Nanobody recognition of an Acinetobacter helix-turn-helix regulator

The target is a helix-turn-helix transcriptional regulator from Acinetobacter, or possibly one domain of it. Its site is largely helical, mixing hydrophobic and charged side chains, with loop residues at the margins. Every structure here is predicted, and every verdict on binding is computed from those models rather than measured.

Target sequence: MTYKDEFFPLEGTLFLEKCAALIKEERLSRKLRQQDICEMVNISLSTFKRLEQASPKVELGSFIKVLWYLNILDDISKVLPTPNKDIDSQRVRLKKISWEDF

Starting nanobody: QVQLQESGGGLVQAGGSLRLSCAASGRTSGILAMGWFRQAPGKEREFVATVFTITGKTVYADFVKGRFTLSRDNAKNMVYLQMNSLKPEDTAVYYCGALDIRSRSTPLEEYDYWGQGTQVTVSS

Predicted starting complex, target first:
């Protein structure tokens, strides 16, 4: 592997490892099989296994549905900062190319 | 509740190799990562390498530059640091560490459990 592997931040790896451990802990505490959760939130078993393997390649919607089902999502949402920055523009634009050269 | 025991240190000529081992025992469930820091005389302890428990992903300090390889044997709760192309500036006490899943630290900053250290001396 080359250039691509250097773009995933360490903090992301740490976050996914902790999420994977938390998902597994909560599932086992409720005495659920992986397949039980898969059926409840309509994801494949392979997708769920990747979640518990801390894979950064799981589709975001699937990840969110599992966190929601296990009541983890609300805890995460509560710690997100509220947007409060003053923003001068709603978009950033590139310079236009002039047609005068044609 | 986790004990870590290093081995494999010693004296080696520049350009040589050593393999450090670290065995974890006790309550090893809940370890998120294991790895190595080092401390040379008169210097602060610095991060060398870590491996995460679930993914097996490894992270190395920039000074390693491919010379060291960290590996883990999950069945034995062992980590190994293969150190090649050793330089005199690699001389230090090498400490094995383990990060508890409940820690608020990262494995690049601090571990919750530490070994006693093993001396590595690289002569020019």
């Amino acid at each position: 592997m080359t250039y691509k592997d250097e773009f995933f931040p360490l903090e992301g790896t740490l976050f996914l490892e902790k999420c994977a451990a938390l998902i597994k802990e909560e599932r086992l505490s409720r005495k659920l099989r992986q397949q039980d959760i898969c059926e409840m939130v309509n994801i494949s078993l392979s997708t769920f296994k990747r979640l518990e393997q801390a894979s950064p390649k799981v589709e975001l919607g699937s990840f969110i549905k599992v966190l929601w089902y296990l009541n983890i999502l609300d805890d995460i949402s509560k710690v997100l900062p509220t947007p409060n920055k003053d923003i001068d523009s709603q978009r950033v634009r590139l310079k236009k190319i002039s047609w005068e050269d044609f | 509740q986790v004990q870590l025991q290093e081995s494999g240190g010693g004296l080696v000529q520049a350009g040589g190799s050593l393999r450090l081992s670290c065995a974890a025992s006790g309550r090893t469930s809940g370890i998120l990562a294991m790895g190595w820091f080092r401390q040379a005389p008169g210097k602060e302890r610095e991060f060398v390498a870590t491996v995460f428990t679930i993914t097996g992903k490894t992270v190395y300090a920039d000074f390693v530059k491919g010379r060291f390889t960290l590996s883990r044997d999950n069945a034995k709760n062992m980590v190994y640091l293969q150190m090649n192309s050793l330089k005199p500036e690699d001389t230090a006490v090498y400490y094995c560490g383990a990060l508890d899943i409940r820690s608020r630290s990262t494995p690049l900053e601090e571990y919750d459990y530490w070994g006693q250290g093993t001396q590595v001396t690289v002569s020019s």

Numbering is sequential along each chain, and all edits are in the nanobody. The starting design, the first lead, rests its F52 against the target's L10, T13, L14 and E17, while its I54 and T55 hydrogen-bond to E17.

With I54V/I101L, predicted binding is essentially unchanged. In CDR2, valine keeps the backbone hydrogen bond to the target's E17 and trades contact with A20 and A21 for A54. In CDR3, leucine only grazes the target's K18 and A21, where isoleucine lay against A21. These conservative swaps are tolerated but not kept.

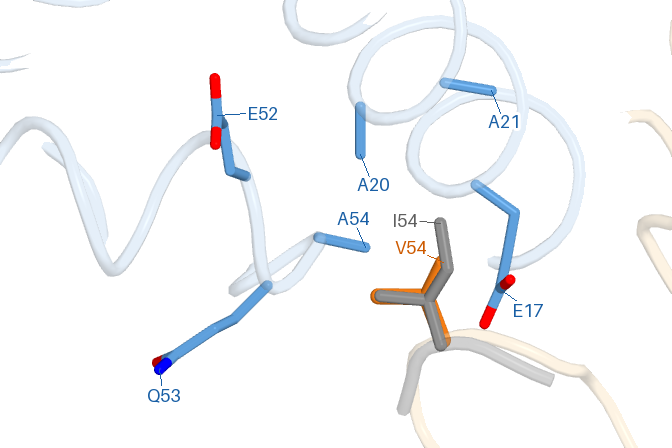
I54V beside target E17, A20, A21, Q53 and A54, with the old side chain gray, the new one orange and target residues blue. Here and below, any dashes link polar atoms that lie close in one sampled model; the text goes by what most predictions agree on, which may be fewer bonds.

I101P also leaves predicted binding about level. Proline gives up the target's A21 and merely brushes K18, and the binder's I54 loses A21 too. Contact there seems to matter little in this design, which remains the lead.

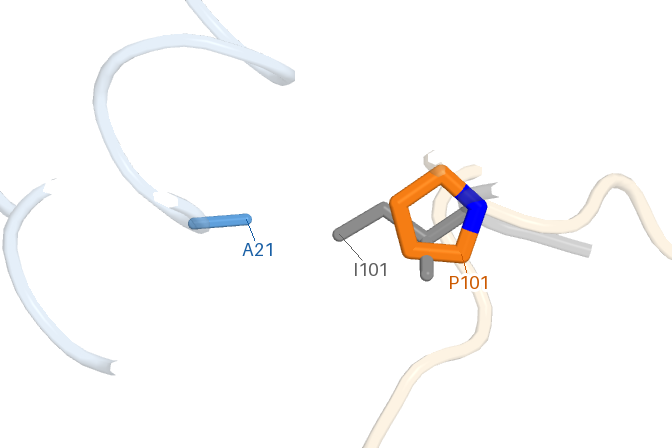
I101P near target A21.

The variant I54M/T106V is a poorer predicted binder. It has no reliable pose, so new contacts cannot be read. Methionine replaces a branched side chain lying against the target's E17, A20, A21 and Q53, while valine removes a CDR3 hydroxyl beside L14. Either could be responsible.

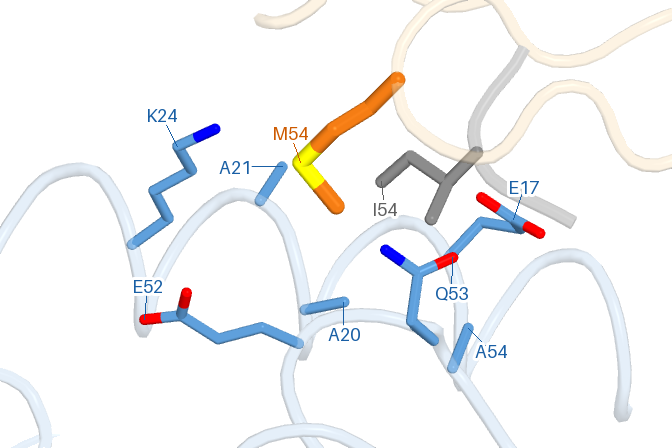
I54M near target E17, A20, A21 and Q53.

F52Y/L108V reduces predicted binding, again without a dependable pose. Tyrosine adds a hydroxyl to the CDR2 ring covering the target's L10 and L14, and valine shortens a CDR3 contact with L10. Burying an unpaired hydroxyl could be costly, but the edits are not separated.

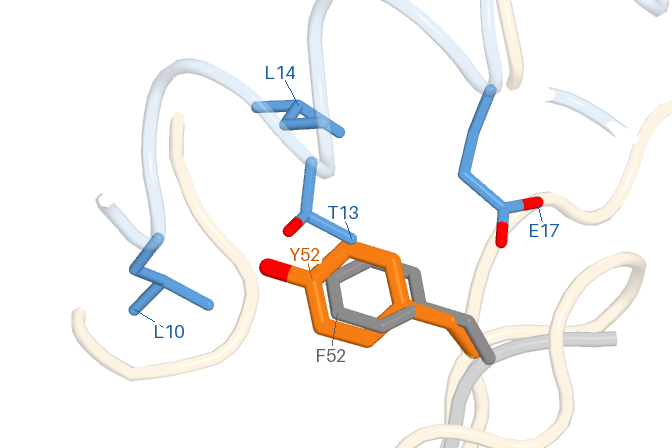
F52Y beside target L10, T13, L14 and E17.

Under I101R/S103A, the modelled interface deteriorates. No convincing placement emerges. Arginine puts a long, charged side chain where isoleucine met the target's A21. The binder's S103 bonded to K18 through its backbone, which alanine could in principle still do, so the cause stays open.

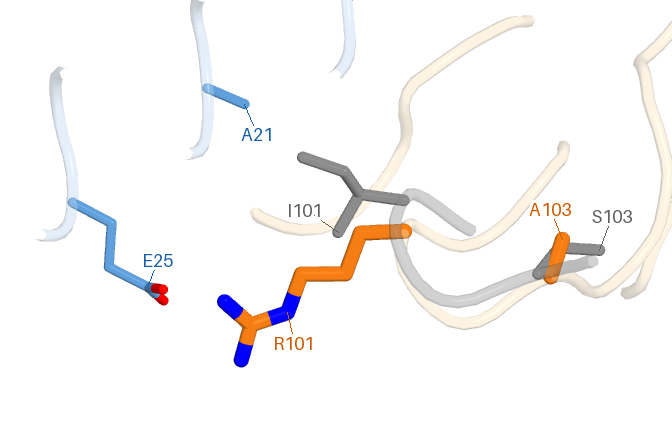
I101R/S103A laid onto the earlier design's pose, near target A21 and E25.

L108M makes little difference to predicted binding and is not adopted. Methionine covers the target's L10 as leucine did. The binder's V59 also reaches L10, while its L32 loses L14, so hydrophobic contact appears to be simply redistributed.

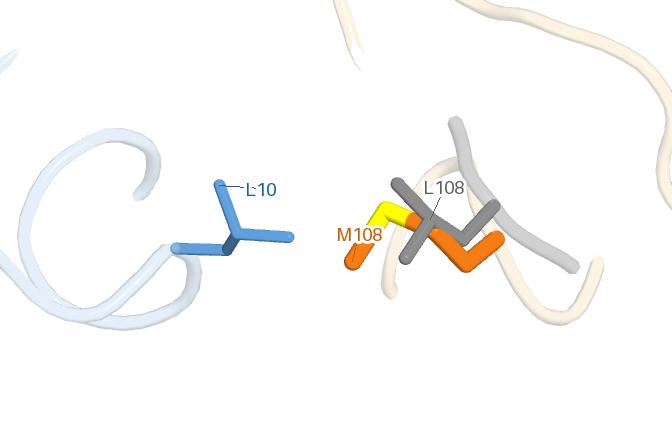
L108M beside target L10.

L32V/L99Y improves predicted binding and becomes the current lead. In CDR1, the shorter valine withdraws from the target's L14 and K18, retaining E17. In CDR3, where L99 made no lasting contact, tyrosine lies against both vacated residues and hydrogen-bonds to K18, and the binder's P107 gains L14. An aromatic ring suits leucine and the hydrocarbon stem of lysine. Valine may make room for it, though neither edit is tested alone.

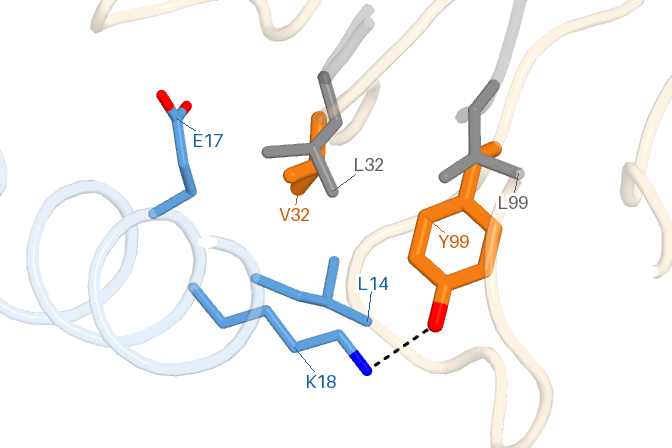
L32V/L99Y beside target L14, E17 and K18.

T55M/S103Y is a much poorer predicted binder, with no trustworthy pose. Threonine in CDR2 bonded to the target's E17 through both backbone and side chain, and methionine lacks the necessary hydroxyl. Tyrosine meanwhile adds bulk where the binder's backbone approached K18. Both are plausible liabilities.

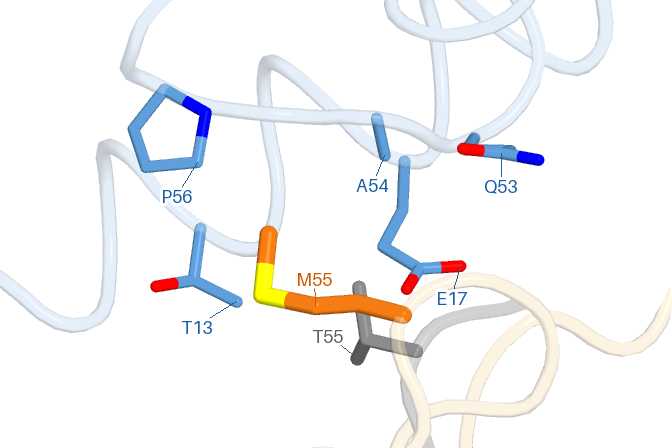
T55M near target T13, E17, Q53 and A54.

The modelled interface improves with G30R/S103G, and both edits are carried forward. Glycine at CDR1 position 30 had no stable partner, whereas arginine forms a salt bridge with the target's E25. G103 preserves the backbone bond to K18, which therefore needs no serine side chain. The new charge pair is a plausible source of the gain, although glycine may contribute. The binder's Y99 loses its hydrogen bond to K18 along the way.

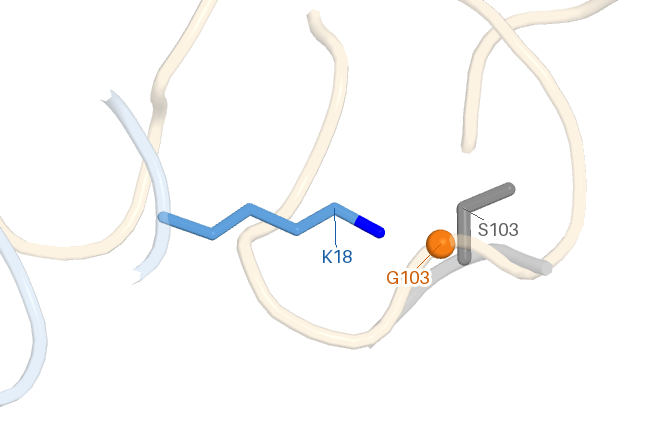
S103G beside target K18.

K57R improves predicted binding further, giving a new lead. In the preceding design this CDR2 lysine only skims the target's F8 and T13. Arginine hydrogen-bonds to T13 and the F8 backbone and rests against L10 and T13, while the binder's V59 gains L10. Since the charge is the same, the benefit probably comes from arginine's reach and its broad group of hydrogen-bond donors.

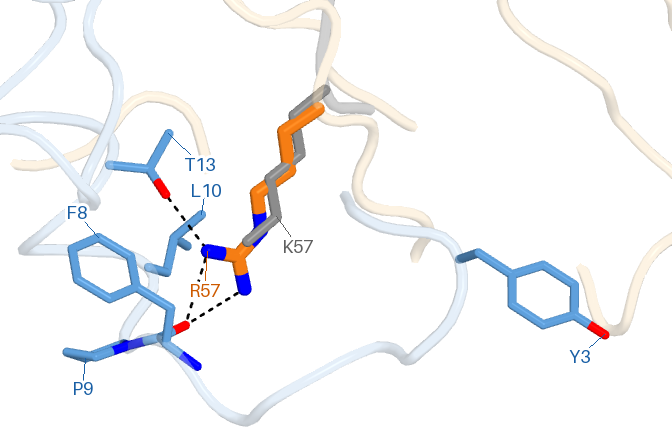
K57R beside target F8, P9, L10 and T13.

Tried on the current lead, I101P sharply reduces predicted binding. Isoleucine now contacts the target's K18, A21 and L22, of which proline keeps only K18. The binder's G103 also loses its backbone bond to K18, and Y99 regaining its own bond does not compensate. The same edit was neutral earlier, presumably because I101 then carried less of the interface.

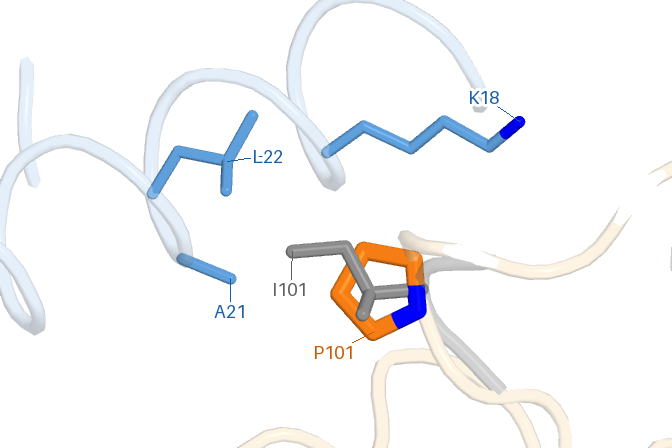
I101P near target K18, A21 and L22.

Predicted binding holds roughly steady with L108A, and the lead stays. Alanine scarcely reaches the target's L10, and the binder's R57 and V59 lose that residue as well. These contacts with L10 appear dispensable.

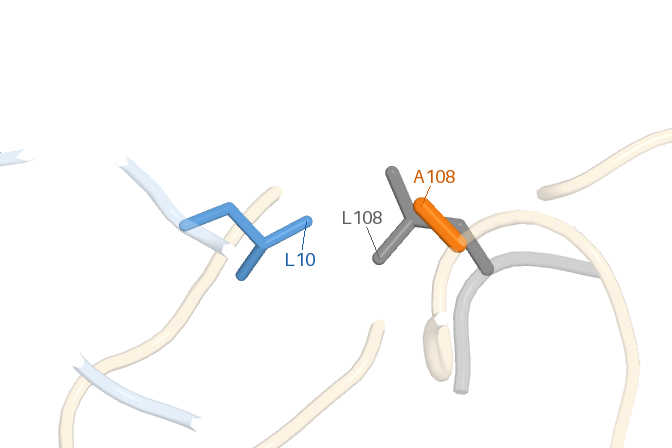
L108A near target L10.

With I54V/G103R, the modelled interface deteriorates greatly. No pose is credible. Valine was tolerated at position 54 in an earlier background, so suspicion falls on arginine, which brings bulk and positive charge to the spot where glycine bonded to the target's K18.

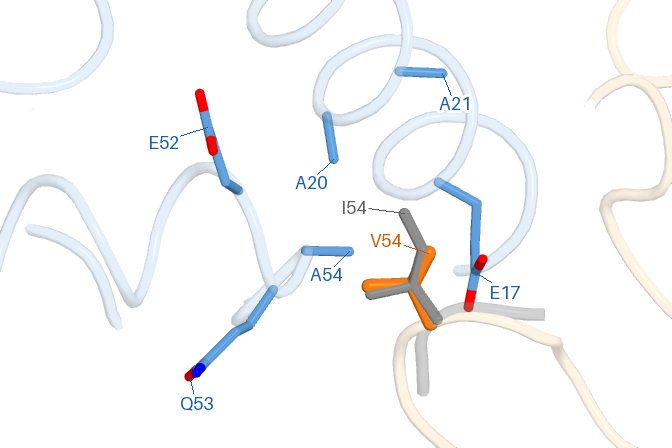
I54V near target E17, A20, A21, Q53 and A54.

T106I alone makes a far poorer predicted binder. Although more hydrophobic, isoleucine loses threonine's contact with the target's L14. The binder's I101 leaves K18, and its R102 replaces R30 as the partner of E25. These scattered changes suggest that threonine helps hold CDR3 in a fitting shape.

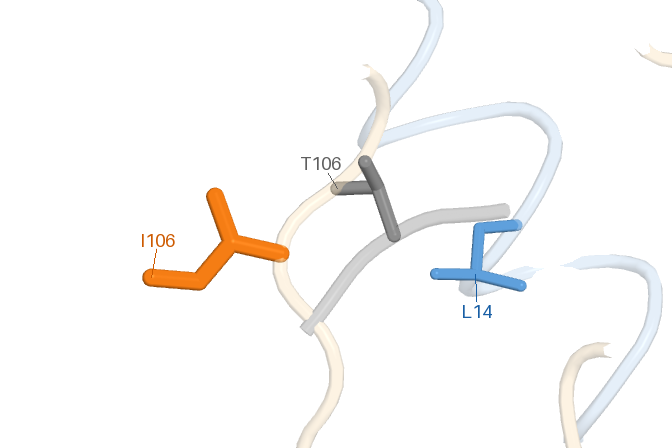
T106I near target L14.

Predicted binding falls steeply with T55P/G103D, for which no pose is well supported. Proline has neither the hydroxyl nor the backbone NH that threonine offered the target's E17. Aspartate might seem a good partner for K18, but it also adds a side chain at a close backbone approach. The blame cannot be divided.

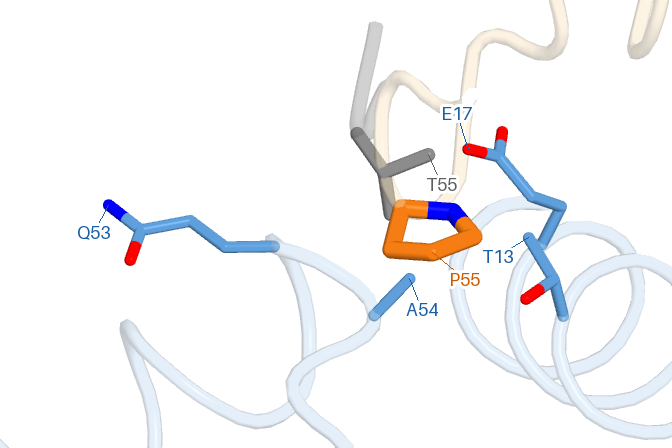
T55P laid onto the earlier design's pose, near target T13, E17, Q53 and A54.

R30K/S105I greatly reduces predicted binding. Lysine retains the salt bridge to the target's E25, and isoleucine in CDR3, like serine before it, only brushes L14. The binder's I54 slips from the target's A54, but the contacts do not explain so large a drop.

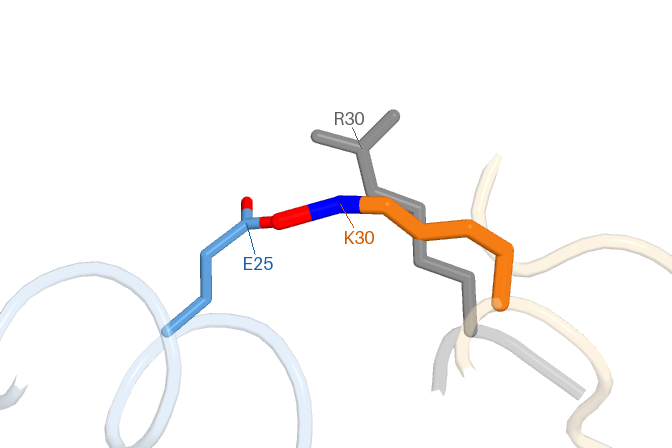
R30K beside target E25.

R30S/R57K is a poorer predicted binder. Serine loses the salt bridge with the target's E25, lysine falls back to glancing contact with F8 and T13, and the binder's V59 leaves L10. This agrees with the earlier gain from K57R but does not isolate the value of R30.

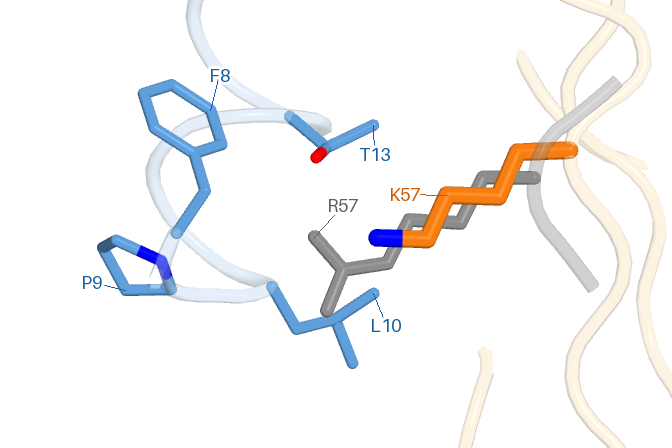
R57K near target F8, P9, L10 and T13.

The best design overall carries G30R/L32V/K57R/L99Y/S103G. It is a far better predicted binder than the start, with moderate confidence in its modelled interface.

Final nanobody: QVQLQESGGGLVQAGGSLRLSCAASGRTSRIVAMGWFRQAPGKEREFVATVFTITGRTVYADFVKGRFTLSRDNAKNMVYLQMNSLKPEDTAVYYCGAYDIRGRSTPLEEYDYWGQGTQVTVSS

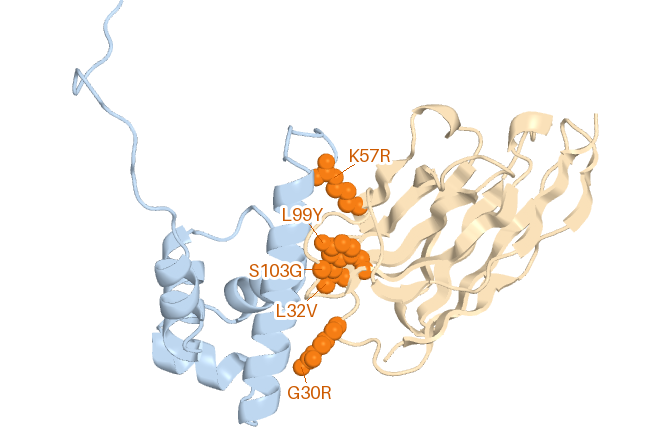
The whole final complex, with the target pale blue, the binder pale orange and side chains that differ from the start as orange spheres.

The predictions favor a binder that covers the target's helical face from L10 to L22 and adds polar anchors at either end. At one end, arginine at binder position 57 engages the target's F8 and T13, the clearest gain from a single edit. At the other, R30 pairs with E25. Between them, the favored design has aromatic F52 and Y99 against the target's L14, a small V32 nearby, and a branched I101 across K18, A21 and L22. The target's E17 takes hydrogen bonds from the binder's I54 backbone and T55, and K18 takes one from the backbone at position 103, where glycine or serine serves. Position 108 is permissive.

The models argue against isoleucine in place of T106, and against proline at 101 once that position is well packed. More tentatively, since the evidence comes from paired edits, they disfavor replacing T55, adding a hydroxyl to F52, or putting bulky or charged residues at 103.